Student: The target is a DUF2218 domain-containing protein from unclassified Porticoccaceae.

Target sequence: MQIATSCFETLKAISYLKKFCRHFAHKLPTKFDHTGGYVDFPFGDCWLRIKGNVITIRLEAETSDSLAKMEGVVGSHMERFAFRDEVKLSWVRQ

Starting nanobody, numbered sequentially: EVQLQASGGGLVQPGGSLRLSCAASGITSRIIYMSWYRQAPGKQREVVATIFRNGRLLYQDSVEGRFTISRDMAKNTVYLQMNSLKPEDTAVYFCNAYVGRGGRKDYWGQGTQVTVSS

Predicted complex (target, then binder):
């Protein structure tokens, strides 16, 4: 199991989480509310959580290559939704 | 592959309590989350509560504070403790399990009737 985590602080945490999850719900099994979410990627699991003003994203995949694909897809989409906050995600691998 | 057996429904007065059980069997290690749904006559089935593999819980707003979802990992069983029941909680309650990646499939148990008399 390969794991990567990223987090960032924003006053718009709930809005960004909802935009992110609604986007992927069109194509992928997704379940979420205002406190967190889950997206079932073909190549791994994406977990989102809000505590206060911090969004934490945890990615789980079987291989390092799949994890890298997830970091790319998840990172680019979240950075796009959080454009006004100029968010850039950095990933910590376990 | 995954089979679900739901039980615990019944007739109660407003303000009463019930505990629903959902026992899972088969290849349960691939379950990502389990949920309770309910369906009232003439309405669409709606999610009530969810417990994820990582322990995270979700609740529908109308039941938060009154209902508690929990699990017994040793028995592969999920529970829904329903307190402060109201007539609008009257519905058939269904247990659901979602198997991710590879399966991407929802499994459903038989419904159990909960009736809260006015």
């Amino acid at each position: 199991m390969q794991i990567a985590t990223s987090c960032f602080e924003t006053l718009k945490a709930i809005s960004y989480l909802k935009k992110f999850c609604r986007h992927f719900a069109h194509k992928l099994p997704t379940k979420f509310d205002h406190t967190g979410g889950y997206v079932d990627f073909p190549f791994g699991d994406c977990w989102l959580r809000i505590k206060g003003n911090v969004i934490t994203i945890r990615l789980e995949a079987e291989t390092s290559d799949s994890l890298a694909k997830m970091e790319g897809v998840v990172g680019s989409h979240m950075e796009r939704f959080a454009f006004r906050d100029e968010v850039k995600l950095s990933w910590v691998r376990q | 592959e995954v089979q679900l057996q739901a039980s615990g429904g019944g007739l109660v007065q407003p303000g009463g309590s019930l505990r629903l059980s959902c026992a899972a069997s088969g290849i349960t290690s691939r379950i990502i989350y389990m949920s309770w749904y309910r369906q009232a006559p003439g309405k669409q089935r709606e999610v009530v509560a969810t417990i994820f593999r990582n322990g995270r819980l979700l609740y529908q707003d109308s039941v938060e504070g009154r209902f508690t979802i929990s699990r017994d990992m040793a028995k592969n069983t999920v529970y829904l403790q329903m307190n402060s029941l109201k007539p609008e909680d009257t519905a058939v309650y269904f247990c659901n399990a979602y198997v991710g990646r590879g399966g991407r499939k929802d499994y459903w148990g038989q419904g159990t009737q909960v009736t809260v008399s006015s």

Tutor: The structures and binding effects that follow are all computed, and none is measured.

Student: The first round is F52W+Y98L. What do the original residues touch?

Tutor: F52 in CDR2 rests against the target's K31, Y38 and W47, while Y98 in CDR3 meets P29 and hydrogen-bonds to D40. The pair is strongly disfavored by the calculation, which finds no reliable placement for the nanobody. Tryptophan may crowd the site, and leucine cannot make that hydrogen bond, but either could be responsible.

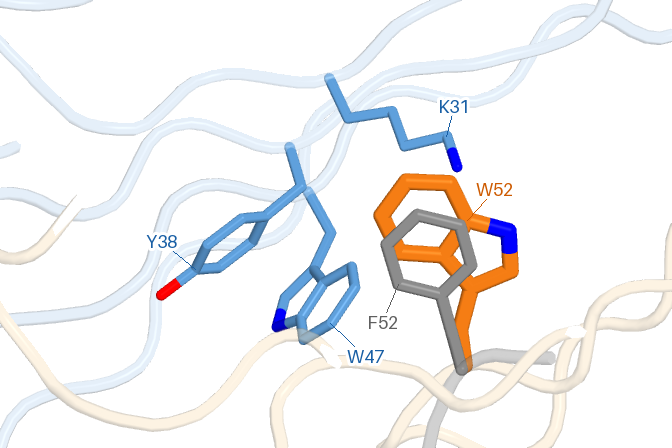
F52W beside target K31, Y38 and W47, with the old side chain gray, the new one orange and target residues blue. The close-ups each come from a single predicted structure, whose polar contacts are dashed; the description keeps to bonds found in a majority of the models.

Student: What about G102R in CDR3?

Tutor: G102 has no lasting contact with the target. Predicted binding is essentially unchanged, so glycine stays. The arginine only grazes the target's E62, apparently too little to matter.

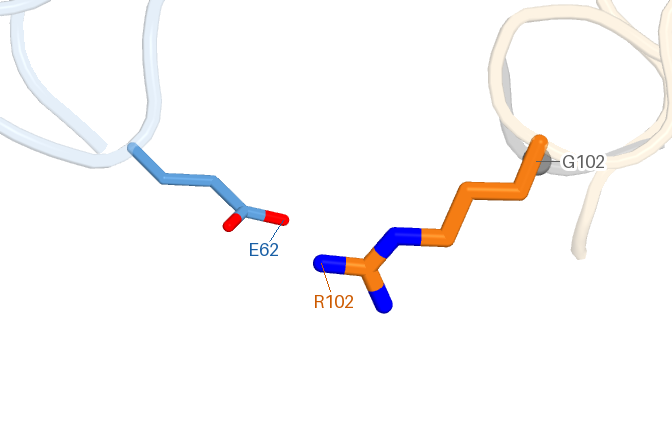
G102R near target E62.

Student: And next door, R101V?

Tutor: R101 forms a salt bridge with the target's D45, lies against G44 and hydrogen-bonds to D40 through its backbone. This variant is predicted to bind far more weakly, with no dependable binding geometry. A short, uncharged valine probably cannot replace arginine at this acidic patch.

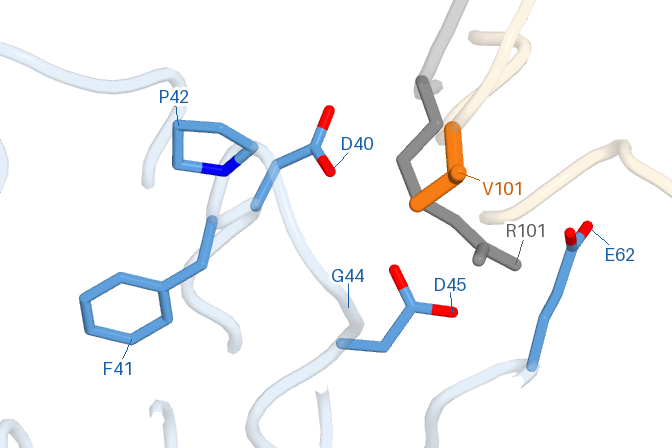
R101V with target D40, G44, D45 and their neighbors.

Student: How does G100K+R101I fare?

Tutor: It changes the same arginine, plus a glycine that skims the target's D40. The calculation disfavors it, and the binding mode is again uncertain. Losing R101 is a plausible cause, and a lysine next door evidently does not make up for it.

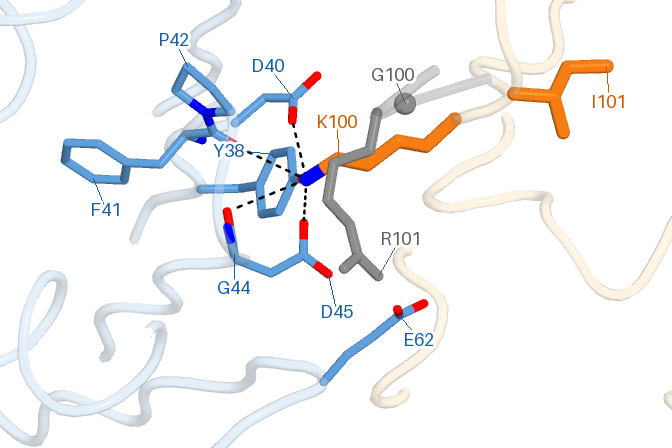
G100K+R101I near target Y38, D40 and D45.

Student: What happens with S35M+T50E?

Tutor: S35 in CDR1 brushes the target's K31, and T50 in CDR2 sits against it. The calculation is about neutral, so neither is kept. E50 makes a salt bridge with K31 and M35 has no stable contact, while the binder's F52, L58 and Y98 each lose some packing. Gains and losses may cancel.

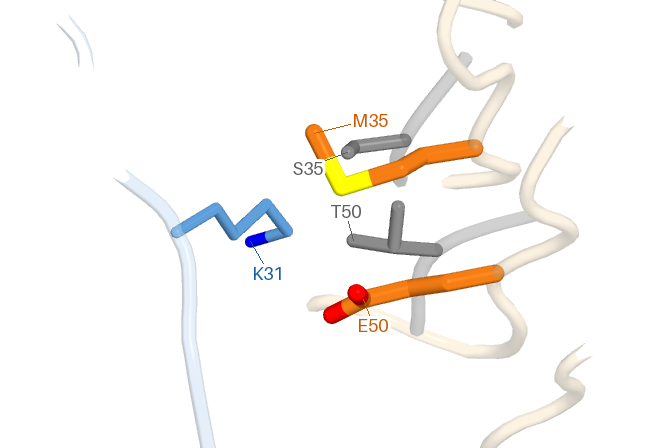
S35M+T50E around target K31.

Student: Next comes T28V+R56H.

Tutor: T28 in CDR1 makes no regular contact. R56 in CDR2 pairs with the target's D33, hydrogen-bonds to T35 and lies along T35 and G36. The combination is predicted to bind more tightly and becomes the best design so far. H56 gives up the salt bridge but still bonds to T35 and adds a hydrogen bond to the G36 backbone. Its compact ring may suit this spot, though V28, while making no contact, could contribute indirectly.

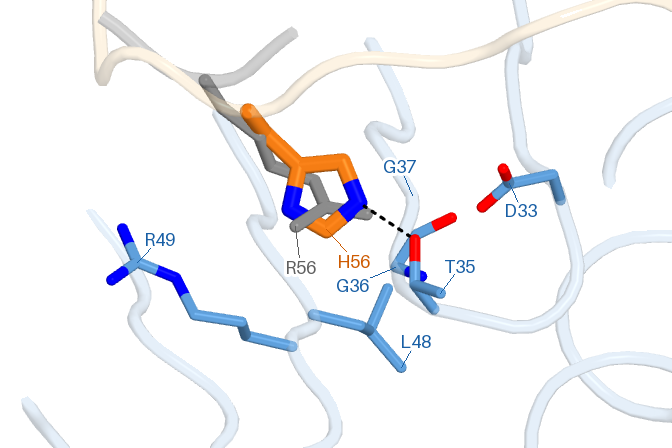
R56H near target D33, T35 and G36.

Student: From there, what does I32N+H56R do?

Tutor: I32 in CDR1 leans on the target's Y38 and W47, and H56 holds T35 and G36. The result is heavily disfavored by the calculation, with no trustworthy arrangement of the complex. Arginine at 56 allowed a defined interface earlier, so suspicion falls on putting a short polar asparagine against aromatic rings, although that substitution is not isolated.

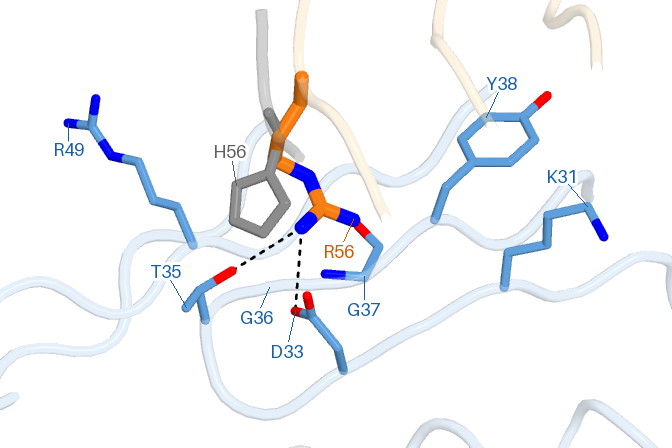
H56R near target D33, T35, G36 and R49.

Student: And N54D, in CDR2?

Tutor: N54 rests on the target's W47. Predicted binding is much tighter, making this the best design so far. D54 forms a salt bridge with the target's R49, which the binder's H56 now touches too. Aspartate likely complements that positive charge better than the similarly sized, neutral asparagine.

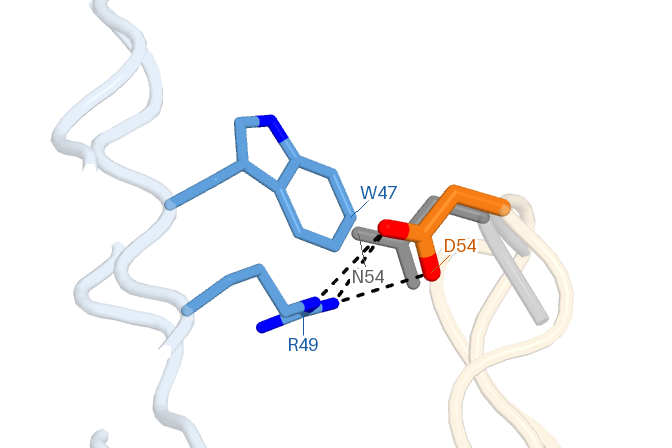
N54D beside target W47 and R49.

Student: What of Y33F+L57T?

Tutor: Y33 in CDR1 contacts the target's K31, and L57 in CDR2 only brushes T35. Together they are predicted to bind more weakly. F33 touches K31 and Y38, and T57 remains peripheral, so the contacts do not explain the decline.

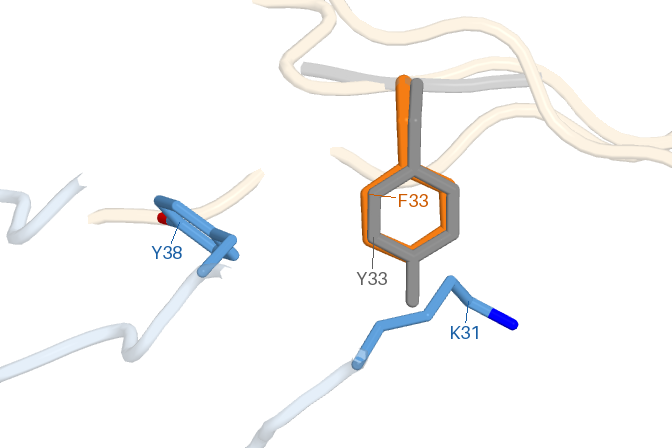
Y33F with target K31 and Y38.

Student: Suppose the pair is Y33F+G100R instead.

Tutor: Y33 again starts against K31, and G100 lightly touches the target's Y38 and D40. The calculation disfavors this by a wide margin. F33 still meets K31, and R100 pairs with D45. The binder's R104, however, loses its salt bridge and hydrogen bond to D40, where K105 now pairs instead. Replacing glycine may rearrange CDR3 unhelpfully, but Y33F could share the blame.

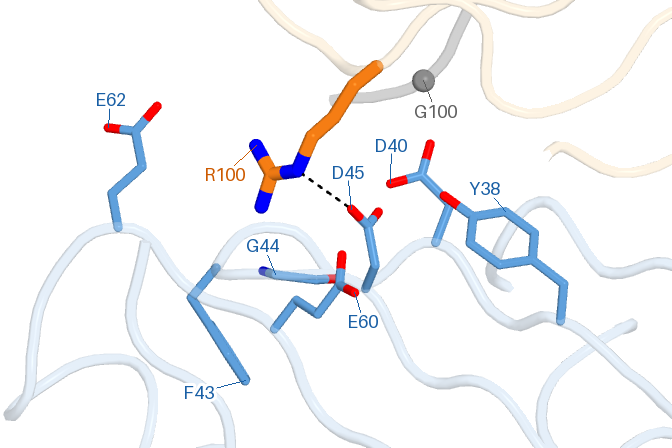
G100R near target D40, G44 and D45.

Student: How about F52L alone?

Tutor: F52 has been lying against the target's K31, Y38 and W47. Leucine is favored by the calculation and joins the best design so far. It retains Y38 and W47 but releases K31, which gains contacts with the binder's framework: a hydrogen bond from Y37 and packing from V47. The binder's Y33 also reaches Y38. A smaller hydrophobic side chain seems to let the surfaces settle together.

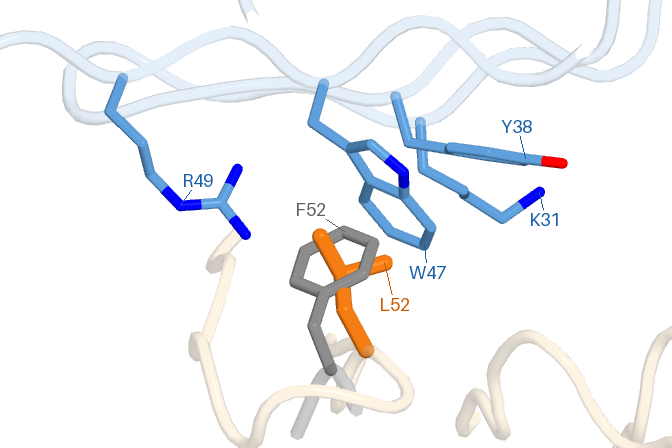
F52L among target K31, Y38 and W47.

Student: What does H56G do?

Tutor: By now H56 both touches and hydrogen-bonds to the target's T35 and R49. The variant is predicted to bind more weakly. Glycine keeps only a faint contact with R49, and the binder's V47 and T50 slip off K31. The histidine side chain probably helps seat CDR2.

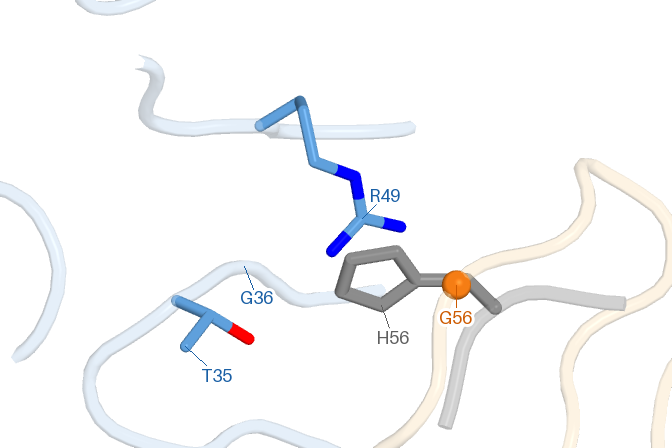
H56G near target T35, G36 and R49.

Student: And L58F, further along CDR2?

Tutor: L58 nestles against the target's K31, F32, D33 and G36. Much weaker binding is predicted. Phenylalanine touches the same residues, but the binder's Y33, Y37 and V47 lose the contacts that came with F52L. The larger ring may wedge the surfaces apart.

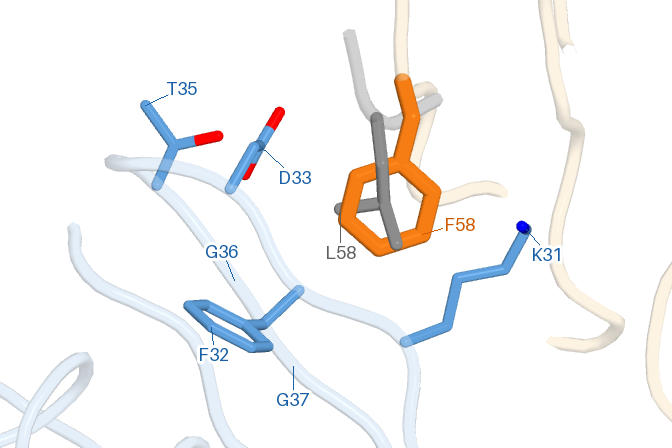
L58F against target K31, F32, D33 and G36.

Student: What about I32K+L57P?

Tutor: I32 lies on the target's Y38 and W47, while L57 skims D33 and T35. The calculation favors the pair, which is carried into the best design so far. K32 keeps contact with Y38 and adds a salt bridge to D45, plausibly because lysine offers both a long hydrocarbon stem and a charged tip. P57 stays marginal but might stiffen the backbone, so the credit cannot be divided. The gain comes despite the binder's R53 approaching the like-charged target R58.

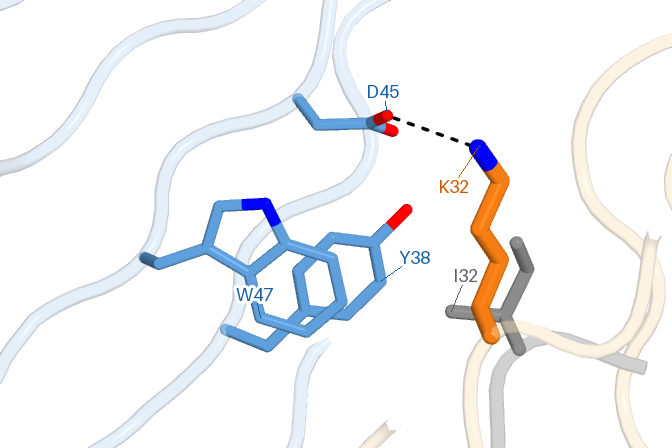
I32K with target Y38, D45 and W47.

Student: Then Y33Q?

Tutor: Y33 now sits against the target's K31 and Y38. Glutamine is disfavored by the calculation. It hardly reaches either, and the binder's K32 and L52 lose packing too. The aromatic ring probably supports this whole cluster.

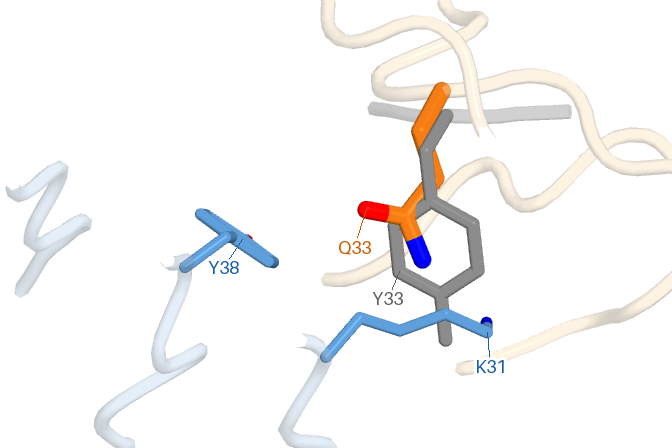
Y33Q beside target K31 and Y38.

Student: How does D54L compare?

Tutor: D54 holds the salt bridge to the target's R49. Predicted binding stays about level, and aspartate is retained. Leucine settles against W47 instead, and the binder's R53 is no longer close to target R58. Hydrophobic packing and reduced repulsion may offset the lost bridge.

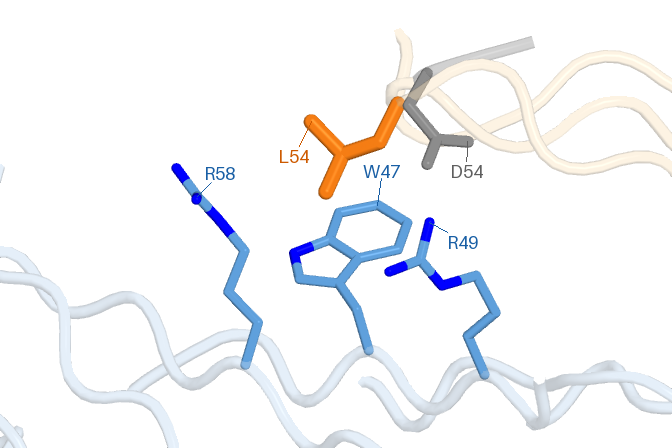
D54L near target W47, R49 and R58.

Student: Which design is best overall?

Tutor: The one carrying T28V+I32K+F52L+N54D+R56H+L57P. It is predicted to bind far more tightly than the start, with a confidently modelled interface.

Final sequence: EVQLQASGGGLVQPGGSLRLSCAASGIVSRIKYMSWYRQAPGKQREVVATILRDGHPLYQDSVEGRFTISRDMAKNTVYLQMNSLKPEDTAVYFCNAYVGRGGRKDYWGQGTQVTVSS

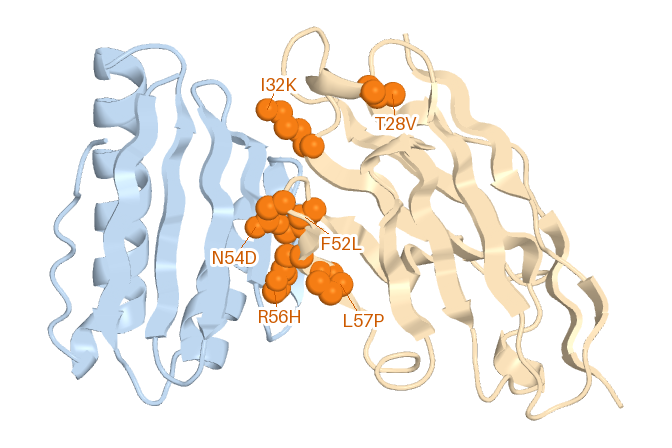
The final complex, with the target pale blue, the binder pale orange and side chains that differ from the start as orange spheres.

Student: So what does this target want from a binder?

Tutor: The predictions favor a close fit over the target's K31, Y38 and W47, using tyrosine at binder position 33 and leucine rather than phenylalanine at 52 and 58. Around that core, they favor histidine at 56 for target T35 and R49, and either aspartate at 54 for R49 or leucine there for W47. Lysine at 32, seen only together with proline at 57, suits the target's D45.

In CDR3, they favor keeping Y98 and R104, which hydrogen-bond to target D40, and arginine at 101, although it is not among the final model's main contacts. They argue against extra bulk at 58, glycine at 56, glutamine at 33 and branched hydrophobic residues at 101. Tryptophan at 52, asparagine at 32 and long basic residues at 100 also look risky, though each appears only alongside another substitution.